# Designing a minibinder against an EthD domain-containing protein

The target is an EthD domain-containing protein from leotiomyceta.

Target sequence: MPWQKIDHHFTHPELDYNSHPNFQPCIKVSVFFRKIDSIDYDTFFGHWQTVHADLAVATLAFRNHIVRYAQHHQTPEMKERARSLGEGVLDYDGCAQLWVRTWDDWLAFYNSKEYAAALSDDCDRFMALPMTYMIGYENLVVGDASKRMGGKDGMDVEKLK

Starting binder sequence: EKKVTKEMREAAYKRFKNLYGESPAMEELAKKELTEEEFQAELAKVLEEYKKENPDVDYPKVSLKALMFGVI

Folding the sequences together gives this model.
């Protein structure tokens, strides 16, 4: 049987079938990777948040094209907490999250000779390869939008019913 | 045993072309079903020969692993 929309009573009309979603005006690129075997986790996370981050943000390619950069650190402690709930856990140690305005901005960054030269040796120091990508759009349902992205806030968590 | 995917080999070819230029040897390498170690070794040979043939090209300092898999 083909899927049909259910007859749902919406608590929040901002989410109903006739409403527009709140996609932020950026593409979100998530890049997942693991620690190399030869270093411990403290070294991996410490290096990523300091030296590697500094090298990345210092490039013109980064400054010209990246609107927002966040690092999602999946520590062994957090992996264990998720497993203790009986859930599957992604077999990655880090996710670099980058926001760009357009696909052309992503391609300019992705293909940058400057960025490749600046980050190549450093990536080899601590990252296992290959990396895995998830690229898409961010529908901000609840919470504040980033000022620099220029999107609209989602719903205020204090006003949820 | 674990061969690199066709997608990785094609991405490596595109990175090589973006960084250095067209290479028939690199294009042929991208068609071969090789392990990661074998592909990296062949890539090193292709790059070394390419540098000899193209001394006027600018060679940004990019590792063989970064050519194969990219940077972030």
């Amino acid at each position: 049987m083909p899927w049909q929309k259910i007859d749902h009573h919406f608590t929040h009309p901002e989410l109903d079938y006739n409403s527009h979603p709140n996609f932020q005006p950026c593409i979100k690129v998530s890049v997942f990777f693991r620690k190399i075997d030869s270093i411990d986790y403290d070294t991996f996370f410490g290096h990523w948040q300091t030296v590697h981050a500094d090298l990345a943000v210092a490039t013109l390619a980064f400054r010209n094209h990246i609107v927002r950069y966040a690092q999602h650190h999946q520590t062994p402690e957090m992996k264990e907490r998720a497993r203790s709930l009986g859930e599957g856990v992604l077999d990655y140690d880090g996710c670099a999250q980058l926001w760009v305005r357009t696909w052309d901005d992503w391609l300019a960054f992705y293909n940058s000779k400057e960025y490749a030269a600046a980050l190549s040796d450093d990536c080899d120091r601590f990252m296992a390869l290959p990396m895995t990508y998830m690229i898409g759009y961010e529908n901000l349902v609840v919470g504040d939008a980033s000022k620099r992205m220029g999107g609209k806030d989602g719903m205020d968590v204090e006003k949820l019913k | 045993e674990k061969k690199v995917t066709k997608e990785m080999r094609e991405a490596a070819y595109k990175r090589f072309k973006n960084l250095y230029g067209e290479s028939p040897a690199m294009e042929e390498l991208a068609k071969k079903e090789l392990t990661e170690e074998e592909f990296q070794a062949e890539l090193a040979k292709v790059l070394e020969e390419y540098k000899k043939e193209n001394p006027d090209v600018d060679y940004p300092k990019v590792s063989l692993k970064a050519l194969m898999f990219g940077v972030i």

All structures and outcomes here are computed predictions of the interface, and none has been tested by experiment.

## The binder's loop and flanking helices

The first mutant carries K61H and V62I, and it ranks better than the starting design. Both changes sit in the loop before the binder's fourth helix. K61 only grazes the target, whereas H61 hydrogen-bonds to target D121. I62 covers the same target alanines as valine, A116 and A117, with a little more nonpolar bulk. Nearby, binder D58 gains a backbone hydrogen bond to target K113, and P60 reaches A117. The loop appears to seat more closely, though neither change can be credited alone. This mutant becomes the reference.

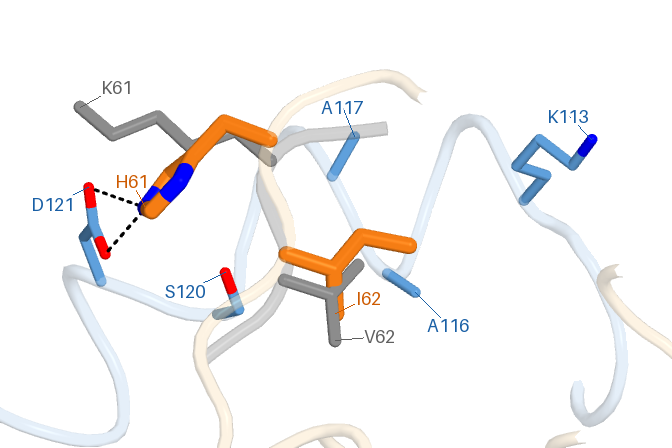
K61H and V62I beside target K113, A116, A117, S120 and D121, with old side chains gray, new ones orange and target residues blue. Throughout, dashed lines are the polar contacts of just the one model drawn; the description keeps to bonds found in a majority of the models.

M8A with F69E is less likely to bind, by the model. M8, in the first helix, touches target P130, and alanine does not. F69, in the fourth helix, lies against target L129 and P130, while glutamate keeps only L129. A charged group is probably a poor cover for this nonpolar patch, and the reference stays.

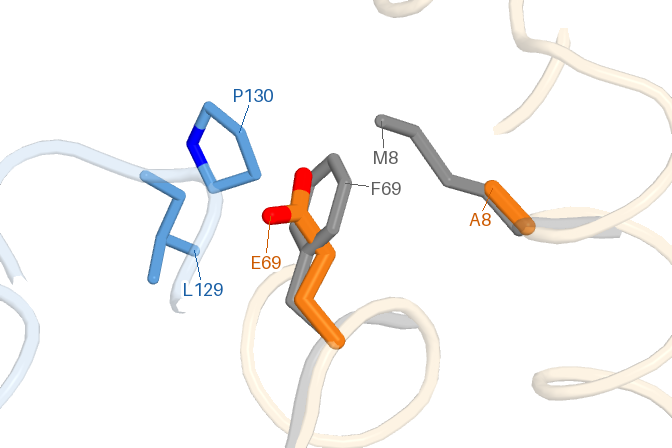
M8A and F69E with target L129 and P130.

Combining A11G, L19Y and E37A outperforms the reference in silico. Positions 11 and 37, in the first and third helices, have no lasting target contact before or after. Y19, in the first helix, keeps leucine's backbone hydrogen bond and contact with target K113, and its ring extends to A116. That wider coverage is a plausible cause, although it is not tested alone. All three changes are carried forward.

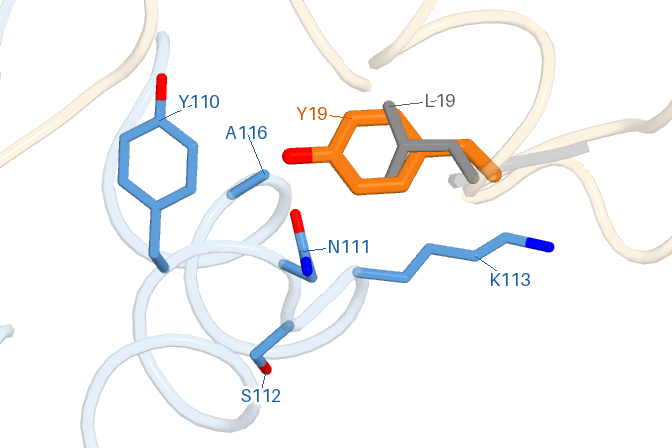
L19Y near target Y110, N111, S112, K113 and A116.

Predicted affinity is much lower with M8G and N18R. In the first helix, N18 hydrogen-bonds to the backbone of target N111. Arginine still bonds to that residue, but the bond to its backbone is gone. Binder D58 also loses its bond to K113, and P60 leaves A117. M8 has no stable contact in this reference, so any harm from glycine may come from loosening the helix. The pair is dropped.

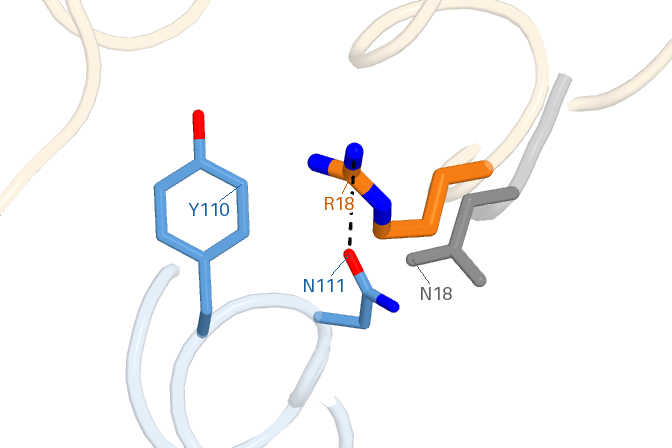
N18R beside target Y110 and N111.

## The binder's C-terminal segment

I62H together with I72M ranks far worse, and the model cannot place the binder reliably. In the reference, terminal I72 nestles among target V31, F33, L98, M127 and M131, its backbone hydrogen-bonded to Y115. Flexible methionine may fill this hydrophobic pocket less well, or polar histidine at 62 may suit target A116 and A117 poorly. Without a trustworthy structure, both remain guesses.

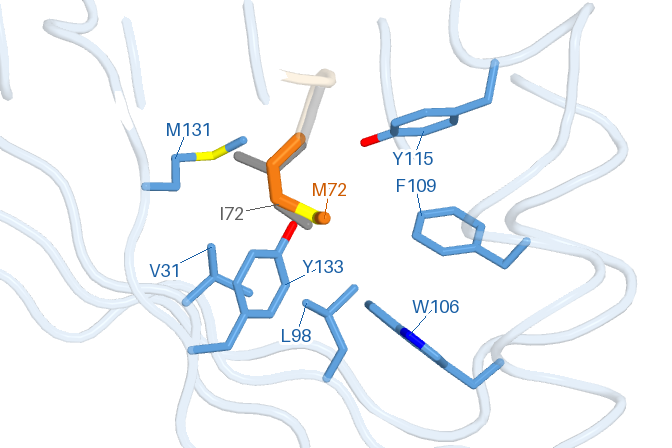
I72M among target V31, L98, W106, F109, Y115 and M131.

D58R and F69K are expected to hurt greatly. R58 gives up the loop's backbone bond to target K113, perhaps because the two positive charges repel. K69 trades target P130 for C123, M127 and M131 and forms a salt bridge with D124, while binder E36 reaches L129. However, Y19 loses its bond to K113, P60 leaves that lysine, and I62 leaves A117. Gains at one end of an interface can evidently come with costly losses at the other.

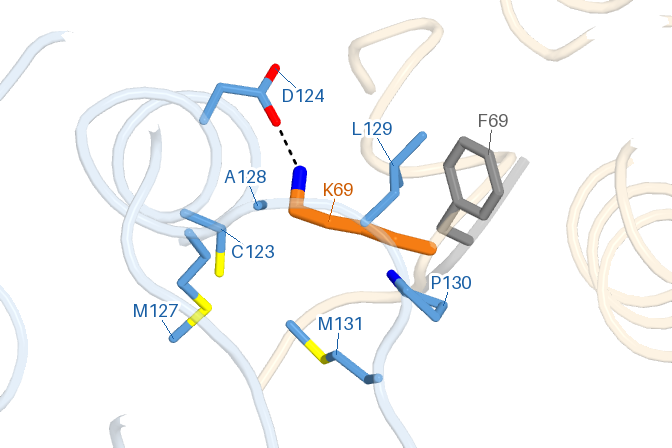
F69K with target C123, D124, M127, L129, P130 and M131.

The mutant with S63G and I72L underperforms in silico. Glycine keeps the loop's backbone bond to target S120 but lacks the hydroxyl that bonds to D124. L72 picks up target A96 and a backbone bond to H52, yet loses L98 and M127, and neighboring V71 comes away from L119 and C123. The position of a branch may matter in this pocket, though the missing serine could also explain the result.

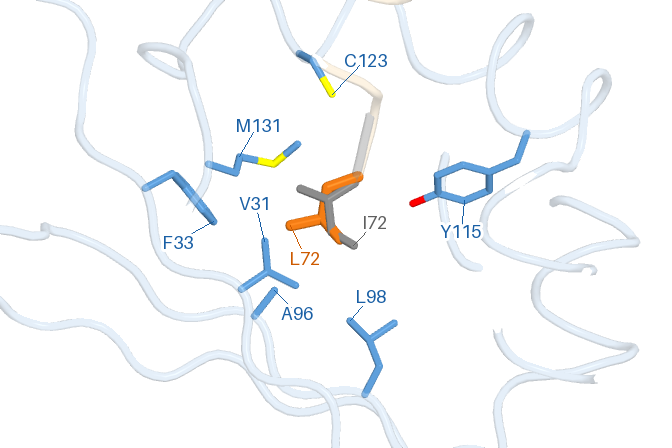
I72L among target V31, F33, A96, L98, Y115, C123 and M131.

With I62H, S63G and V71Y, the binder is much less likely to bind, by the model, and its position is uncertain. In the reference's tail, V71 fits against target Y115, A116, L119, S120 and C123, where tyrosine may be too large. The other two changes have each appeared in a poorer mutant already, so the cause cannot be assigned.

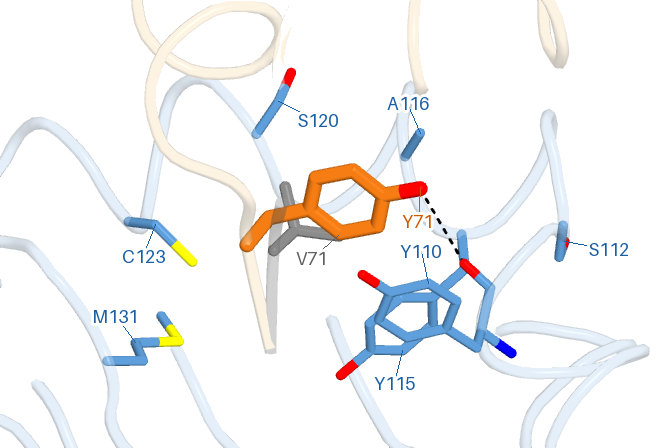
V71Y near target Y110, Y115, A116, S120, C123 and M131.

## Along the target helix from K113 to D124

S63D plus A66N ranks far below the reference and yields no dependable complex. Aspartate replaces a hydrogen-bond donor to target D124 with a like charge. A66, in the fourth helix, sits against target S120, where asparagine would need more room. Repulsion and crowding are both reasonable inferences.

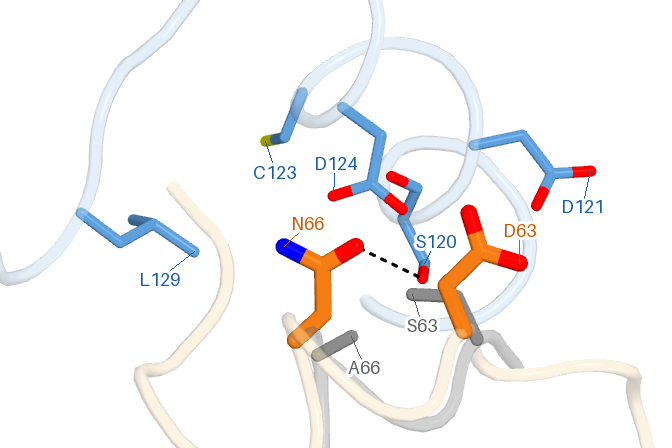
S63D and A66N beside target S120, D121, C123, D124 and L129.

Y50H and P60V are expected to help. Position 50, in the third helix, makes no persistent contact with either side chain. V60 lies against target K113 and A117, just as proline does, and binder S63 now also rests against S120. Releasing proline's backbone constraint may let the loop settle, but the contacts change too little to establish this. The mutant is the new reference.

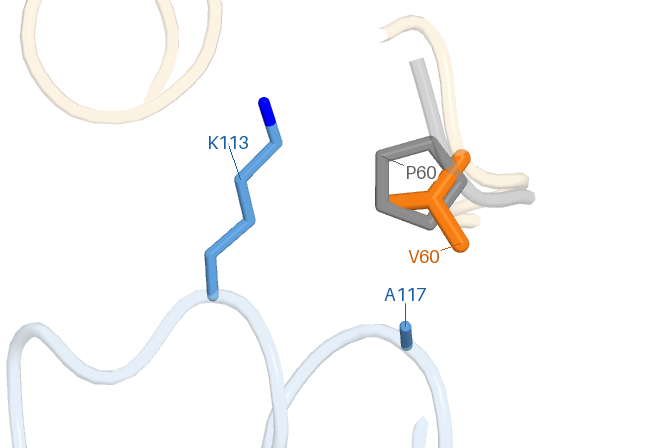
P60V with target K113 and A117.

For D58N with A66I, predicted affinity is far lower. N58 keeps the backbone bond to target K113, and I66 still touches S120. The losses fall on the neighbors: binder S63 no longer rests against S120, and V71 loses S120 and C123. Isoleucine may wedge the surfaces apart where alanine lets them meet, although the lost charge at 58 could contribute.

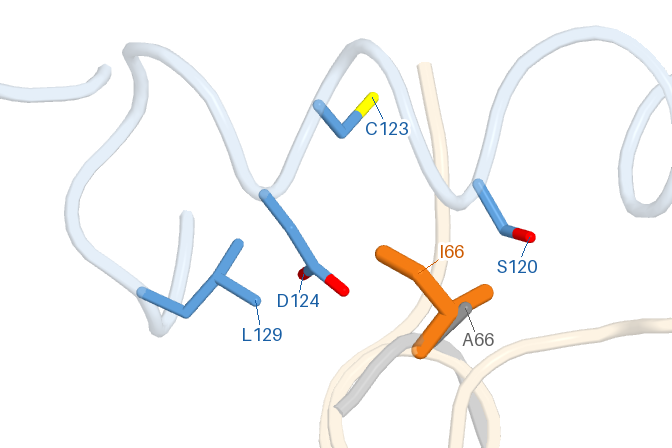
A66I near target S120, C123, D124 and L129.

A mutant bearing V60Y, H61R and G70V underperforms badly in silico, with no credible binding geometry. Larger side chains replace V60, against target K113 and A117, and H61, the partner of D121. G70 only brushes target M131, but glycine may let the tail turn toward its pocket in a way valine cannot. Any of the three could be responsible.

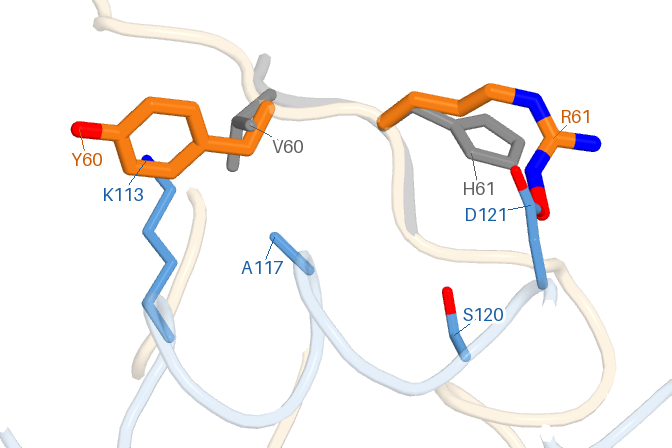
V60Y and H61R beside target K113, A117, S120 and D121.

K14Q, Y19F and H61K together rank much worse. Position 14, in the first helix, stays out of steady contact, and F19 preserves tyrosine's interactions with target K113 and A116. K61 turns the hydrogen bond with target D121 into a salt bridge, while S63 loses its close fit against S120. These small differences do not explain so large a drop, but they show that a salt bridge does not guarantee a better prediction.

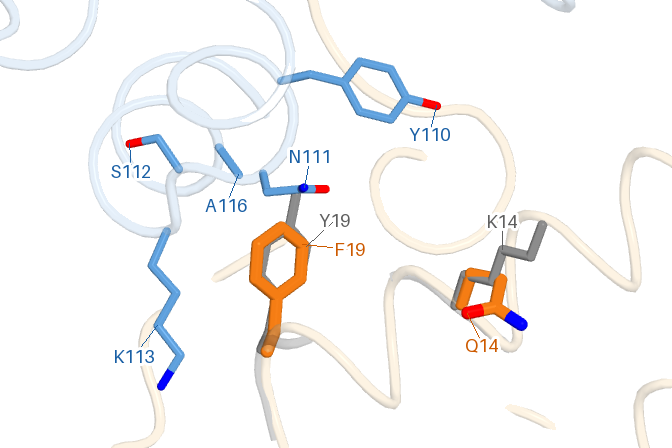
Y19F and K14Q near target Y110, N111, S112, K113 and A116.

## The edges of the site and the terminal pocket

Predicted affinity is lower for I62V with F69D. Valine keeps target A116 but loses A117, and S63 again sits less closely against S120. D69 retains target L129 and P130 and adds a hydrogen bond to the backbone of M131. That bond may not repay the cost of putting a charge on a nonpolar patch and shortening residue 62.

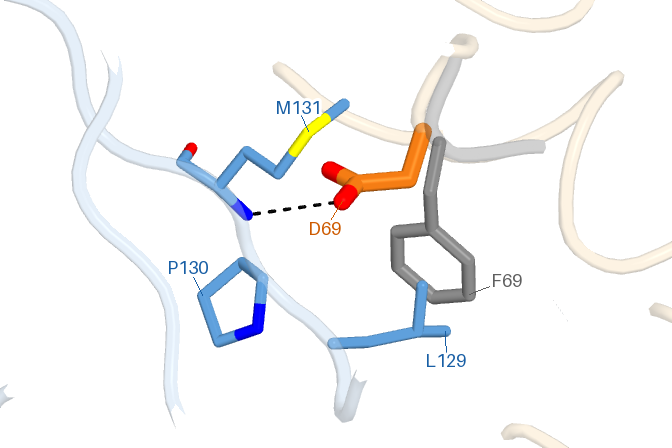
F69D with target L129, P130 and M131.

R15H, N18D and A66N make the design far less likely to bind, by the model, which finds no convincing placement. In the reference, R15 and N18 tie the first helix to target Y110 and the backbone of N111. Histidine has less reach than arginine, and aspartate lacks asparagine's donor group. A66N may again crowd target S120.

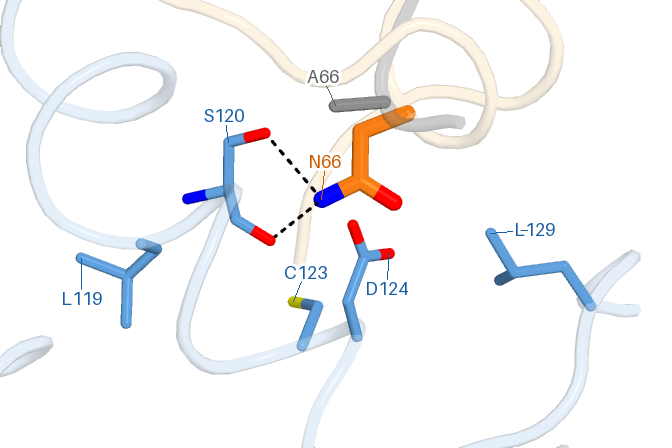
A66N beside target L119, S120, C123, D124 and L129.

The combination of Y19M, I62S and F69V is expected to hurt severely, and its bound structure is unresolved. It removes the ring over target K113 and A116, shrinks the cover on A116 and A117, and takes the ring off L129 and P130. Losing nonpolar surface across the site is a likely explanation.

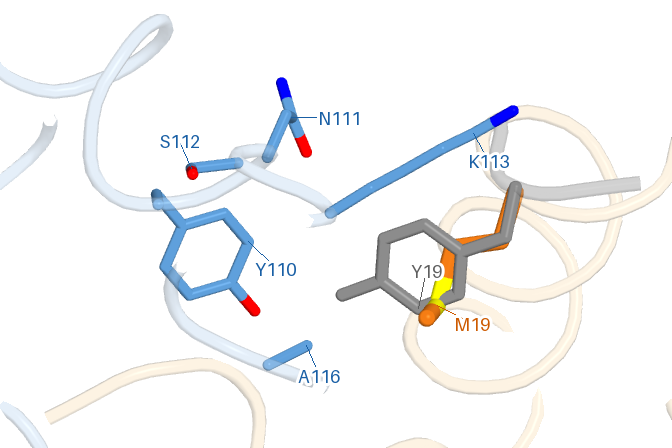
Y19M near target Y110, N111, S112, K113 and A116.

R15Y paired with S63V falls far short of the reference in silico, again without a reliable arrangement of the chains. Valine cannot supply serine's side-chain bond to target D124, and tyrosine may not reproduce arginine's bond to Y110. Either loss could weaken the interface.

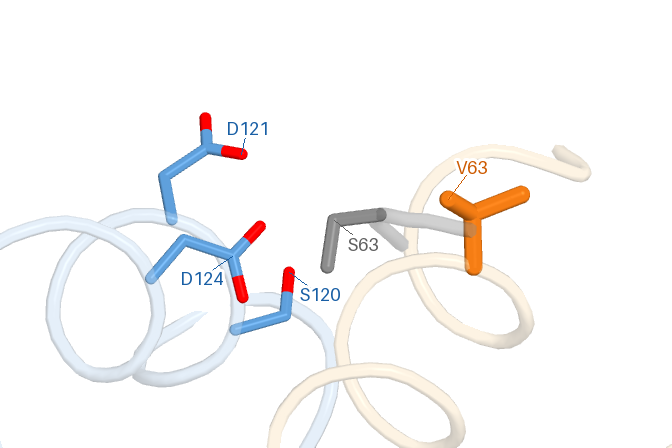
S63V, laid onto the earlier design's pose, with target S120, D121 and D124.

F69H with I72N ranks far worse. H69 holds target L129 but loses P130. N72 keeps the backbone bonds to target H52 and Y115 and still touches V31 and M131, but it loses L98 and M127. Backbone bonds alone seem insufficient when polar side chains replace these hydrophobic ones, and the reference stays.

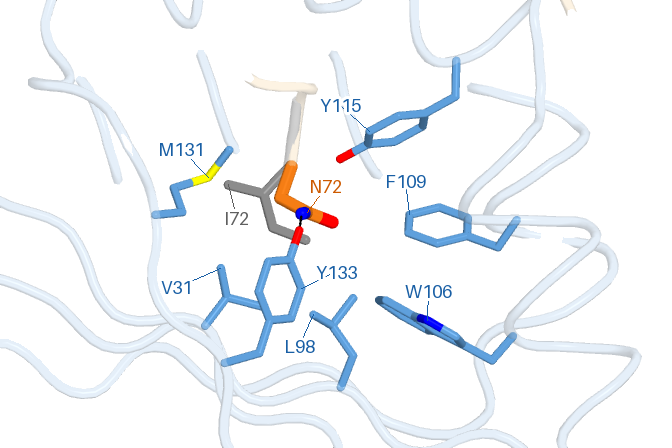
I72N among target V31, L98, W106, F109, Y115 and M131.

## What the target asks of a binder

The best design carries A11G, L19Y, E37A, Y50H, P60V, K61H and V62I. It ranks far better than the start, and its interface is predicted with confidence.

Final binder sequence: EKKVTKEMREGAYKRFKNYYGESPAMEELAKKELTEAEFQAELAKVLEEHKKENPDVDYVHISLKALMFGVI

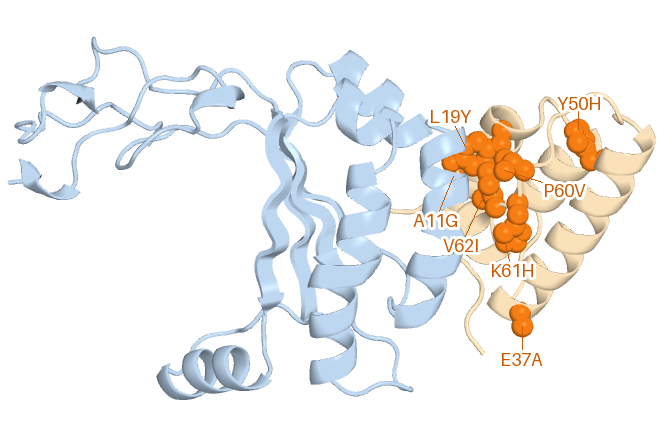
The final complex, with the target pale blue, the binder pale orange and side chains that differ from the start as orange spheres.

Every mutant combines changes, so preferences at single positions are inferences. The predictions favor a hydrophobic tail, with I72 in the pocket of target V31, L98, M127 and M131 and its backbone bonded to H52 and Y115. Compact V71 lies alongside, and aromatic F69 covers target L129 and P130.

Along the target helix, they favor nonpolar V60 and I62 over A116 and A117, with Y19 against K113 and A116. Small residues, binder S63 and A66, suit the close approach to target S120. Hydrogen bonds secure the edges: binder R15 to Y110, N18 to N111, D58 through its backbone to K113, H61 to D121, and S63 to D124.

The predictions argue against added bulk at 66 and 71, polar or charged residues at 62, 69 and 72, and losing the serine at 63. They also disfavor designs that gain a salt bridge or hydrogen bond while loosening the fit along the target helix.